# Side chain by side chain: a minibinder against a Burkholderiaceae kinase

The surface this binder covered had three parts: a loop carrying a tyrosine and an aspartate, a stretch of strands and turns bearing arginines, and a helix with aromatic residues on and around it. It belongs to a serine/threonine protein kinase from Burkholderiaceae, and the sequence used may represent just one domain of that protein. All the structures and binding outcomes here are computational predictions, not measured results.

Target sequence: MSDNIVWVADVEATLEEAPRLAHRGFSWLVQEAIAQTVPGHGTSAYDVPVYRPGINAAAWSVQVCDDLRQCGVEVRVGRTVFYSCPGPISVRCRHCGTTHDQDVPWGNAVSAWYDNEADDSLTCPTCSRRERVIDWTFLELDWAFGNLGFGFHNWSIADRLSEELGQVLGHRMKIAYQHY

The starting minibinder, 69 residues long: VTNEEKREEFMELAEELLKKVFKENKNLTPEEKEEYRRKIDKIIFFVDLAGEATEEQIEALRELIKEVQ

This is the structural model for those sequences.
Amino acid sequence: MSDNIVWVADVEATLEEAPRLAHRGFSWLVQEAIAQTVPGHGTSAYDVPVYRPGINAAAWSVQVCDDLRQCGVEVRVGRTVFYSCPGPISVRCRHCGTTHDQDVPWGNAVSAWYDNEADDSLTCPTCSRRERVIDWTFLELDWAFGNLGFGFHNWSIADRLSEELGQVLGHRMKIAYQHY
Amino acid sequence: VTNEEKREEFMELAEELLKKVFKENKNLTPEEKEEYRRKIDKIIFFVDLAGEATEEQIEALRELIKEVQ
């Protein structure tokens, strides 16, 4: 089990197109020798392979993992919240910048998002503007909501990796951190 | 039953359910597996957020285990 995952999440991919984009993104990772098609010694809890770093992994990293068995990349397809917990959670309105916690029912909005409900929005108590929960900023580390993510286990990837992957997919990417 | 005991039971049930859906079950379609994955993720998300599991959340996992058998 890895201690840390850096998620590079595609926040625009639909559930229907996510498998194709997963293949495209992973193929690019292999083409650039960032990843291999060879899985490591384990799988995720969902029986998904965690693929080994490729020969060029260091060139795409801030810091390379000391034990290659601990490093890997997993591809997540399916409706997912990429979140960092355990601290107190607050959310910031994109329009007025005011931070909220218990005065905004963000948990209900996240539940609505998981269930693909038509209304997963929050109204800001300060400015009265309404936005989907996915367009609020979660503090202290923001979350990502999406159908596709590339999870780099114990791997401090360079910023340009997420940027290039976004160009390959033609989509906006968002970084989320996960601790175990 | 303490909160720690509930959390431990929750984690054991979650692990059992994941094994049944993704490793043991041979009859589920990819679409059915994704639906179970989403349901399990949602339950785990709210338990992680609260730092504890409720009896209702534990029972939700028990019901999913029965359903998938």

Two binder helices faced the target. From helix 1, L18 and F22 rested against the target's Y46, and K23 against its D47. On helix 2, R37 and D41 also met the target's Y46, while R38 and K42 reached its Y114 and D115. Farther along, the binder's F45, F46, D48 and L49 covered a patch that included the target's Y83, W106, G107, V110 and W143.

Each trial made one mutation in the baseline, meaning the best design so far, and was judged against it.

## Trial 1: R38→A

With R38→A in helix 2, the design was far less likely to bind, by the model. The arginine had leaned on the target's Y114, hydrogen-bonded to that residue's backbone and formed a salt bridge with D115. Alanine has neither the reach nor the charge for this, which may explain why the model could not place the variant with confidence.

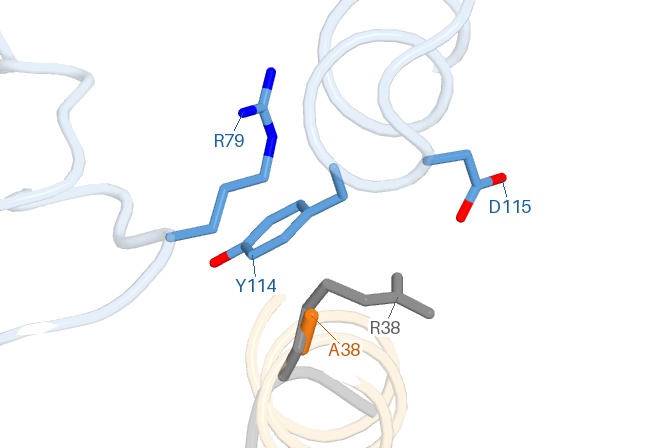
R38→A, with the old side chain in gray, the new one in orange, and the target's R79, Y114 and D115 in blue. Throughout, dashed lines are the polar contacts of just the one model drawn; the text goes by what most predictions agree on, which may be fewer bonds.

## Trial 2: E34→W

The model rated E34→W, also in helix 2, as much less likely to bind. The glutamate had only grazed the target's V77, G78 and R79, yet the variant had no reliable pose. Those light contacts do not explain so large a drop, though tryptophan's bulk or the lost charge may have contributed.

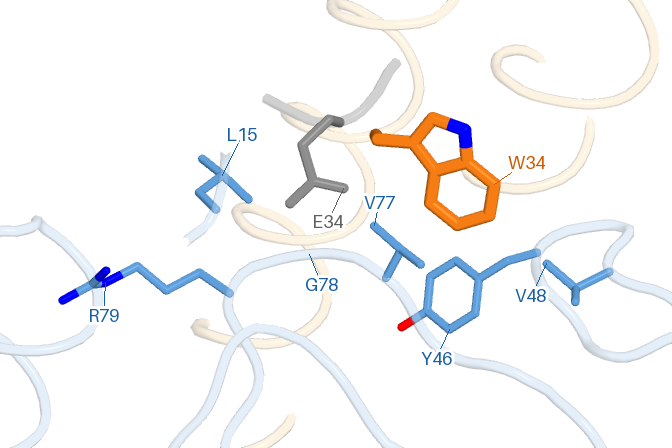
E34→W laid onto the earlier design's pose, with target residues including V77, G78 and R79.

## Trial 3: K42→L

K42→L in helix 2 made binding far less likely in the prediction. The lysine had used its whole length, laying its carbon chain against the target's Y114 while its tip hydrogen-bonded to S111 and paired with D115. Leucine offers carbon but no polar tip, and no convincing complex emerged. The starting design may have depended on those polar links.

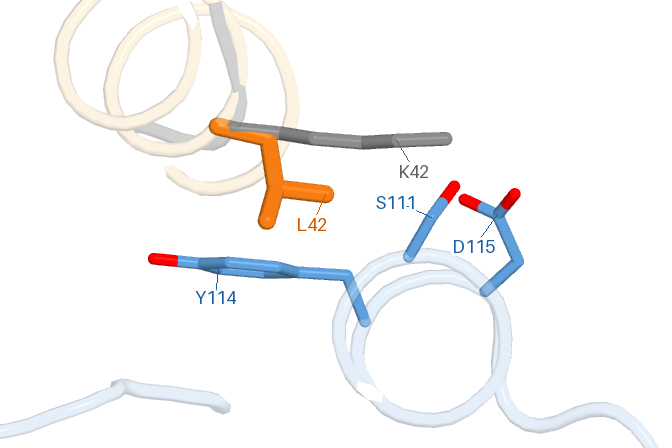
K42→L laid onto the earlier design's pose, beside the target's S111, Y114 and D115.

## Trial 4: R37→E

Reversing a helix 2 charge with R37→E left the design far less likely to bind, by the model. The arginine had sat near the target's R76, so a negative charge might have seemed a better match. But it had also pressed against the target's Y46 and hydrogen-bonded to the backbone of R79. With glutamate the placement became uncertain, suggesting that those contacts outweighed any repulsion.

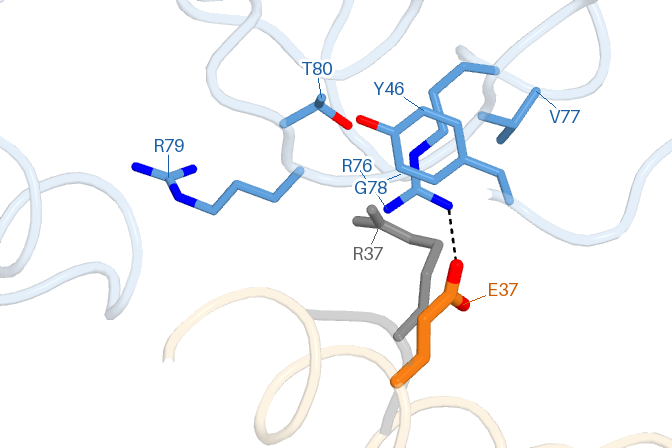
R37→E among target residues including Y46, R76 and R79.

## Trial 5: F46→D

F46→D in helix 2 produced a design that the model found more likely to bind. The phenylalanine had lain against G107 and S111 on the target's helix, whereas the aspartate made no lasting contact. The contacts alone do not account for the gain. Possibly glycine and serine offered a large ring little reward, and a small, water-loving residue let the helices settle together more easily. D46 was carried forward in the new baseline.

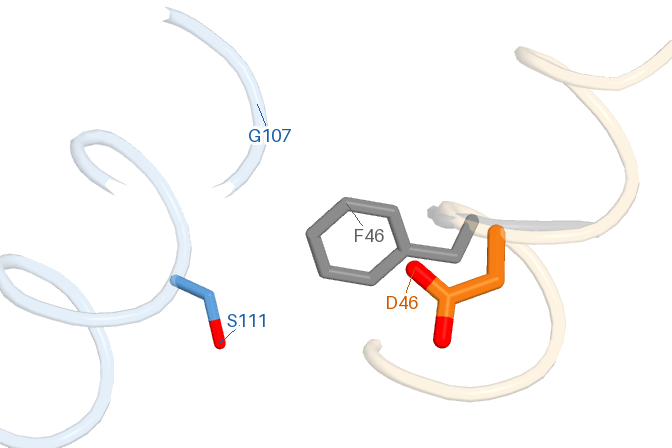
F46→D opposite the target's G107 and S111.

## Trial 6: F22→N

With F22→N in helix 1, predicted binding became much less likely. The phenylalanine had sat against the target's Y46, one aromatic side chain on another. Asparagine is smaller and polar, a poor substitute for that broad surface, and the model reached no dependable arrangement of the two proteins. The ring probably helped hold helix 1 to the target's loop.

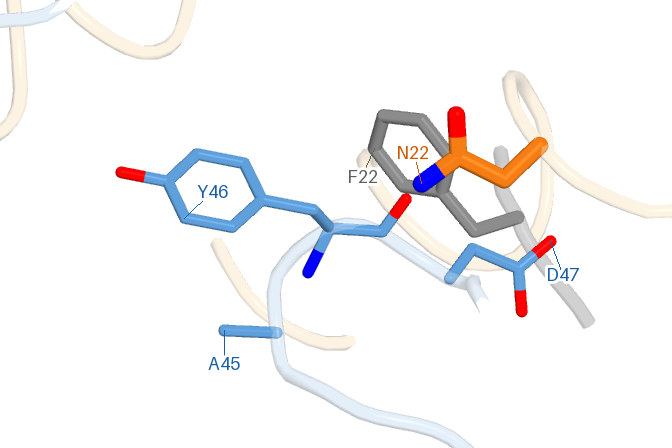
F22→N near the target's A45, Y46 and D47.

## Trial 7: K23→Y

At the next position in helix 1, K23→Y was far less likely to bind, according to the model. In this baseline the lysine hydrogen-bonded to the backbone of the target's S44 and lay along A45 and D47. Tyrosine kept the S44 bond and the D47 contact, and even added a hydrogen bond to T43. It lost A45, however, and removed a positive charge beside the acidic D47, which may have mattered more.

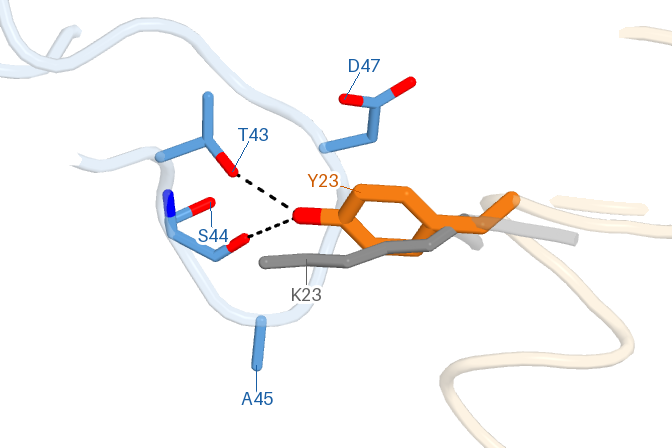
K23→Y with the target's T43, S44, A45 and D47.

## Trial 8: K23→T

K23→T gave a design less likely to bind, by the model. Threonine only brushed the target's D47, giving up the lysine's bond to the S44 backbone and its contact with A45. A short, neutral side chain apparently could not span the gap to this loop, and lysine stayed.

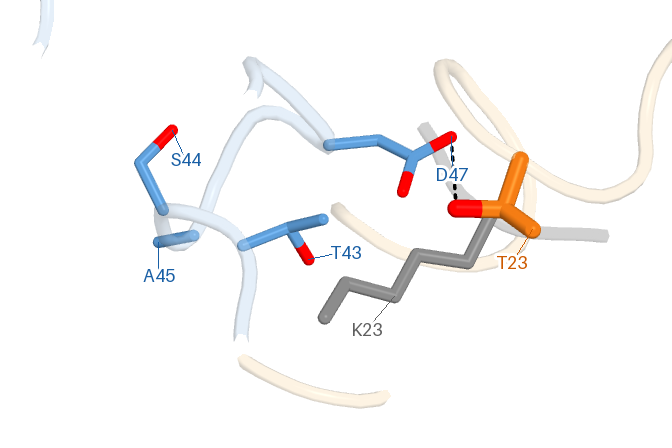
K23→T facing the target's T43, S44, A45 and D47.

## Trial 9: L49→I

The model judged L49→I, in helix 2, more likely to bind. Leucine had nestled against the target's W106 and W143, and isoleucine kept both while also reaching C85. The two side chains are the same size and differ in where they branch, so the gain plausibly came from a better fit to this hydrophobic patch. The baseline now carried D46 and I49.

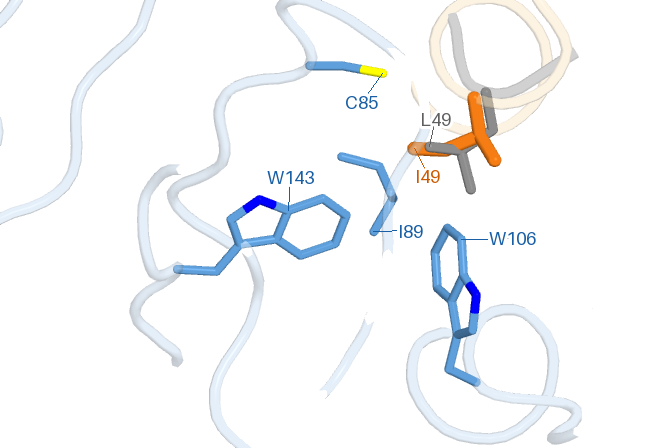
L49→I with the target's C85, I89, W106 and W143.

## Trial 10: E34→D

Shortening a side chain by one carbon with E34→D made the design far less likely to bind in the model. Aspartate lost the glutamate's faint touch on the target's V77, G78 and R79. Elsewhere, hydrogen bonds to the target's Y114 passed from the binder's R38 to its R37 and D41, and I49 left the target's C85. Since the charge was unchanged, glutamate's length or its greater comfort in a helix may have mattered.

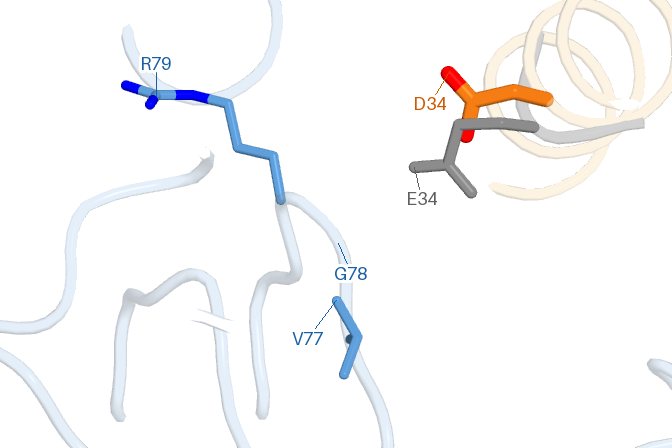
E34→D beside the target's V77, G78 and R79.

## Trial 11: F22→Y

Adding a hydroxyl through F22→Y made binding less likely, by the model. Tyrosine preserved the contact with the target's Y46 and also touched D47, so no missing contact explains the decline. Perhaps the polar group was costly to tuck against the loop without a hydrogen bond in return. The baseline kept its phenylalanine.

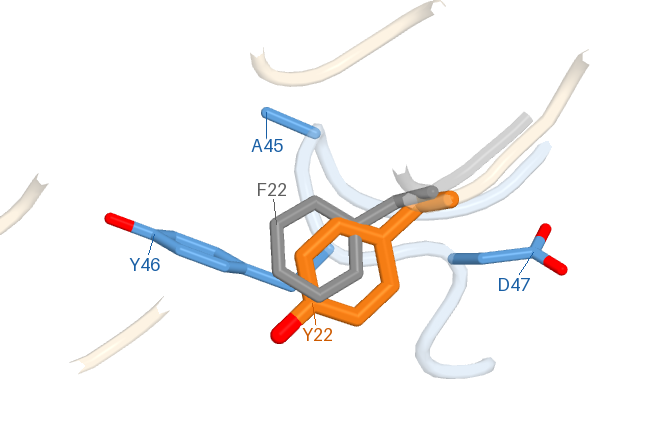
F22→Y next to the target's A45, Y46 and D47.

## Trial 12: K23→Y

Tried on the baseline that now included I49, K23→Y was again much less likely to bind in the prediction. Here the lysine hydrogen-bonded to the target's T43 and the S44 backbone while resting on A45 and D47. Tyrosine retained only the S44 bond and the D47 contact. Both tyrosine trials lost A45 and the positive charge, making these likelier causes than the T43 bond.

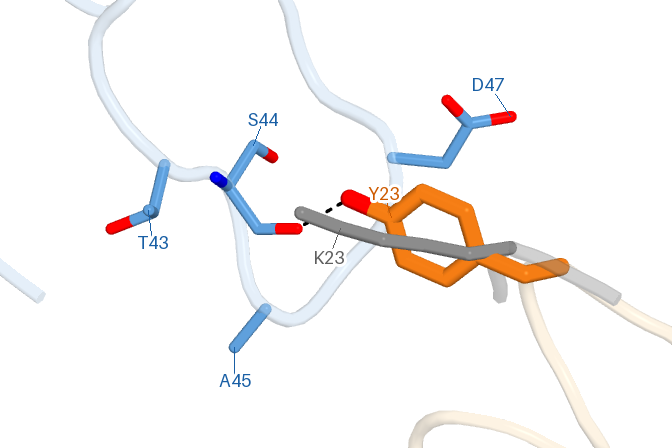
K23→Y shown with target residues T43, S44, A45 and D47.

## Trial 13: R38→E

By the model, R38→E was less likely to bind. The arginine had lain against the target's R79, despite their like charges, and had both touched and hydrogen-bonded to Y114. Glutamate held on to neither residue. The binder's R37 also lost its bond to the target's R79 backbone, and I49 slipped off the target's C85. As with alanine, the loss of arginine's reach and hydrogen bonding was a plausible cause.

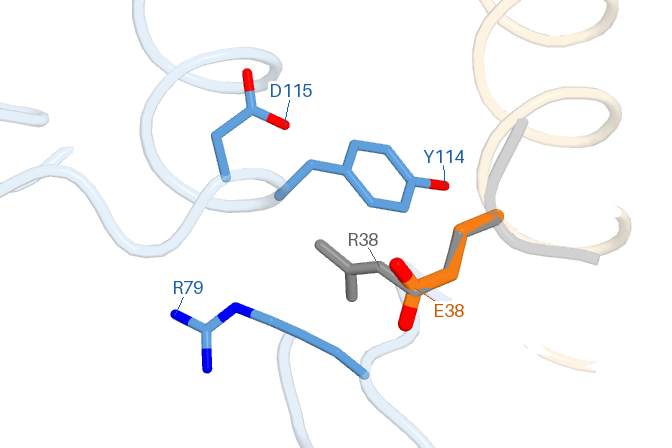
R38→E near the target's R79, Y114 and D115.

## Trial 14: I49→D

I49→D lowered the modelled likelihood of binding. Where isoleucine had touched the target's C85, W106 and W143, aspartate formed hydrogen bonds with W106 and G107, and the binder shifted. New contacts appeared, including a salt bridge from its E34 to the target's R76, but L18 left the target's Y46 and K23 lost its bonds to the target's loop. Satisfying a charge at this hydrophobic site seemed to come at the expense of helix 1.

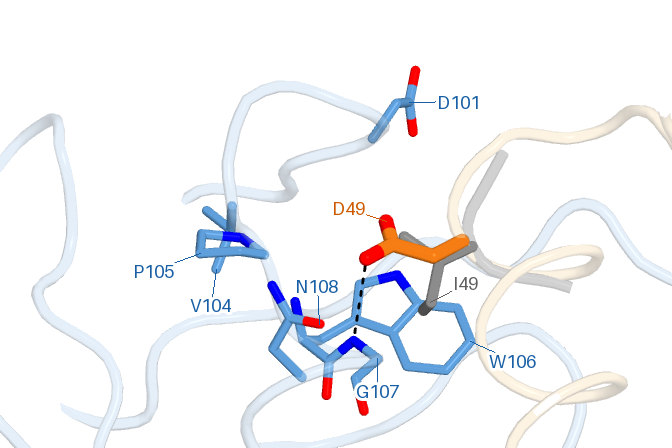
I49→D, with the old binder laid onto the new pose, among target residues including P105, W106, G107 and N108.

## Trial 15: K42→E

After K42→E, the design was about as likely to bind as the baseline, by the model. Lysine's contact with the target's Y114 and salt bridge with D115 gave way to a negative charge near D115, and the binder's R37, R38 and I49 lost contacts too. A new salt bridge between its E34 and the target's R76 may have compensated. Lysine was thus dispensable here, in contrast to the leucine result on the starting design, but with no gain the baseline kept it.

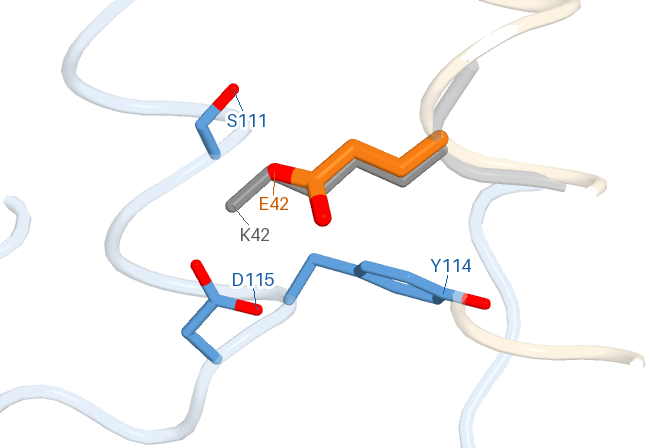
K42→E opposite the target's S111, Y114 and D115.

## Trial 16: K23→M

The K23→M variant came out of the model as less likely to bind. Methionine, long and flexible like lysine, still lay against the target's D47, but lost A45 and the hydrogen bonds to T43 and S44. The binder's R38 also lost its bond to the target's Y114 backbone. Length alone did not seem to be enough without the charged tip.

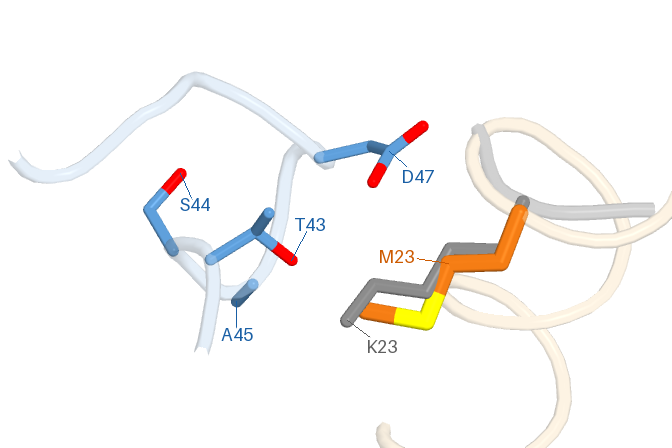
K23→M alongside the target's T43, S44, A45 and D47.

## Trial 17: F45→L

With F45→L in helix 2, binding became more likely, by the model. Leucine kept the phenylalanine's contacts with the target's Y83 and V110 and traded W143 for Y114. Its neighbors adjusted: I49 moved from the target's C85 and W143 to G107 and V110, K42 settled against the target's S111, and R38 stopped resting on the target's Y114. The smaller side chain may have let helix 2 sit more snugly along the target's helix. L45 joined the baseline.

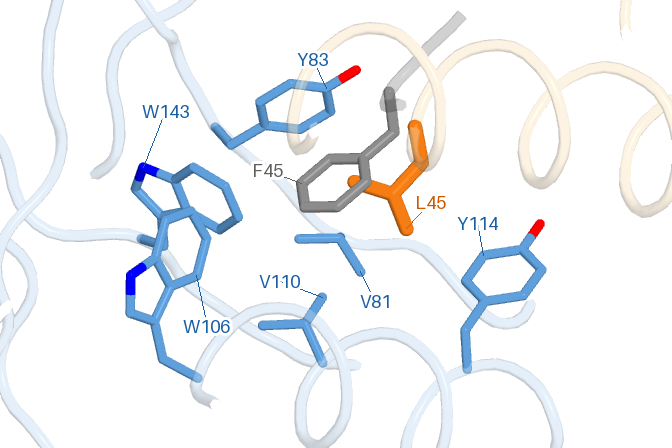
F45→L among target residues including Y83, V110, Y114 and W143.

## Trial 18: F22→K

F22→K left the design far less likely to bind, as the model saw it. Lysine gave up the ring's contact with the target's Y46 and scarcely reached D47. The binder's neighboring K23 lost its hold on the target's T43, S44 and A45, and the binder's E24 came near the like-charged D47. This suggested that the phenylalanine also helped position its neighbors against the loop.

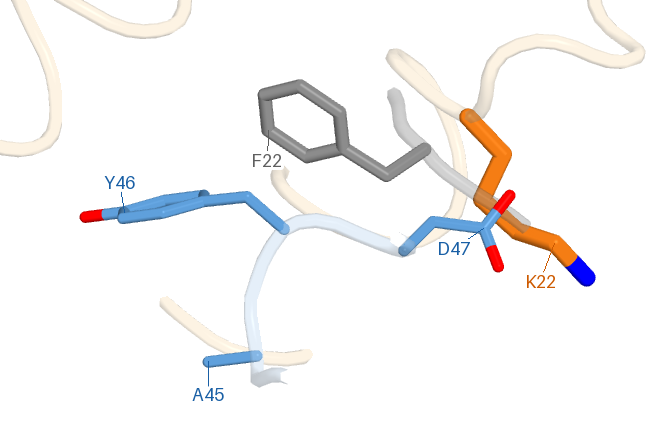
F22→K with the target's A45, Y46 and D47.

## The best design of the series

The top-ranked design was the baseline from trial 17, carrying F46→D, L49→I and F45→L. By the model it was far more likely to bind than the starting design, and its interface was predicted with confidence.

Its sequence: VTNEEKREEFMELAEELLKKVFKENKNLTPEEKEEYRRKIDKIILDVDIAGEATEEQIEALRELIKEVQ

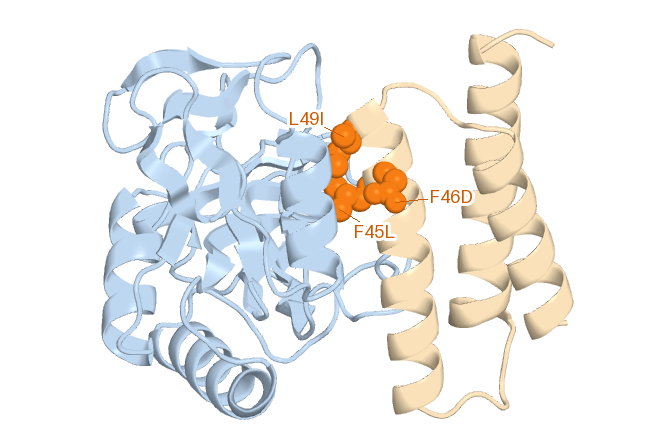
The whole final complex, with the target in pale blue, the binder in pale orange and the side chains that differ from the start as orange spheres.

## What this target wants from a binder

At the target's loop, the predictions favored phenylalanine at binder position 22, against Y46, and lysine at 23, which in the best design bonded to the target's T43 and S44 and paired with D47. Every substitute tried did worse, even close relatives. The binder's L18 and D41 also met the target's Y46, and D48 bonded to the target's Y83, but these positions went untested.

In the middle of the interface, the model preferred arginines at binder positions 37 and 38, reaching the target's backbone at R79 and Y114. It also preferred glutamate at 34 to tryptophan or aspartate, despite its sparse contacts. Lysine at 42 complemented the target's S111 and D115, although glutamate was tolerated in a later baseline.

Around the target's Y83, W106 and V110, the predictions favored medium-sized aliphatic side chains on the binder, leucine at 45 and isoleucine at 49, with aspartate in place of a ring at 46. They argued against burying an acid at 49, against reversing the binder's arginines merely because target arginines lay nearby, and against giving up the ring and charged tip that held the target's loop.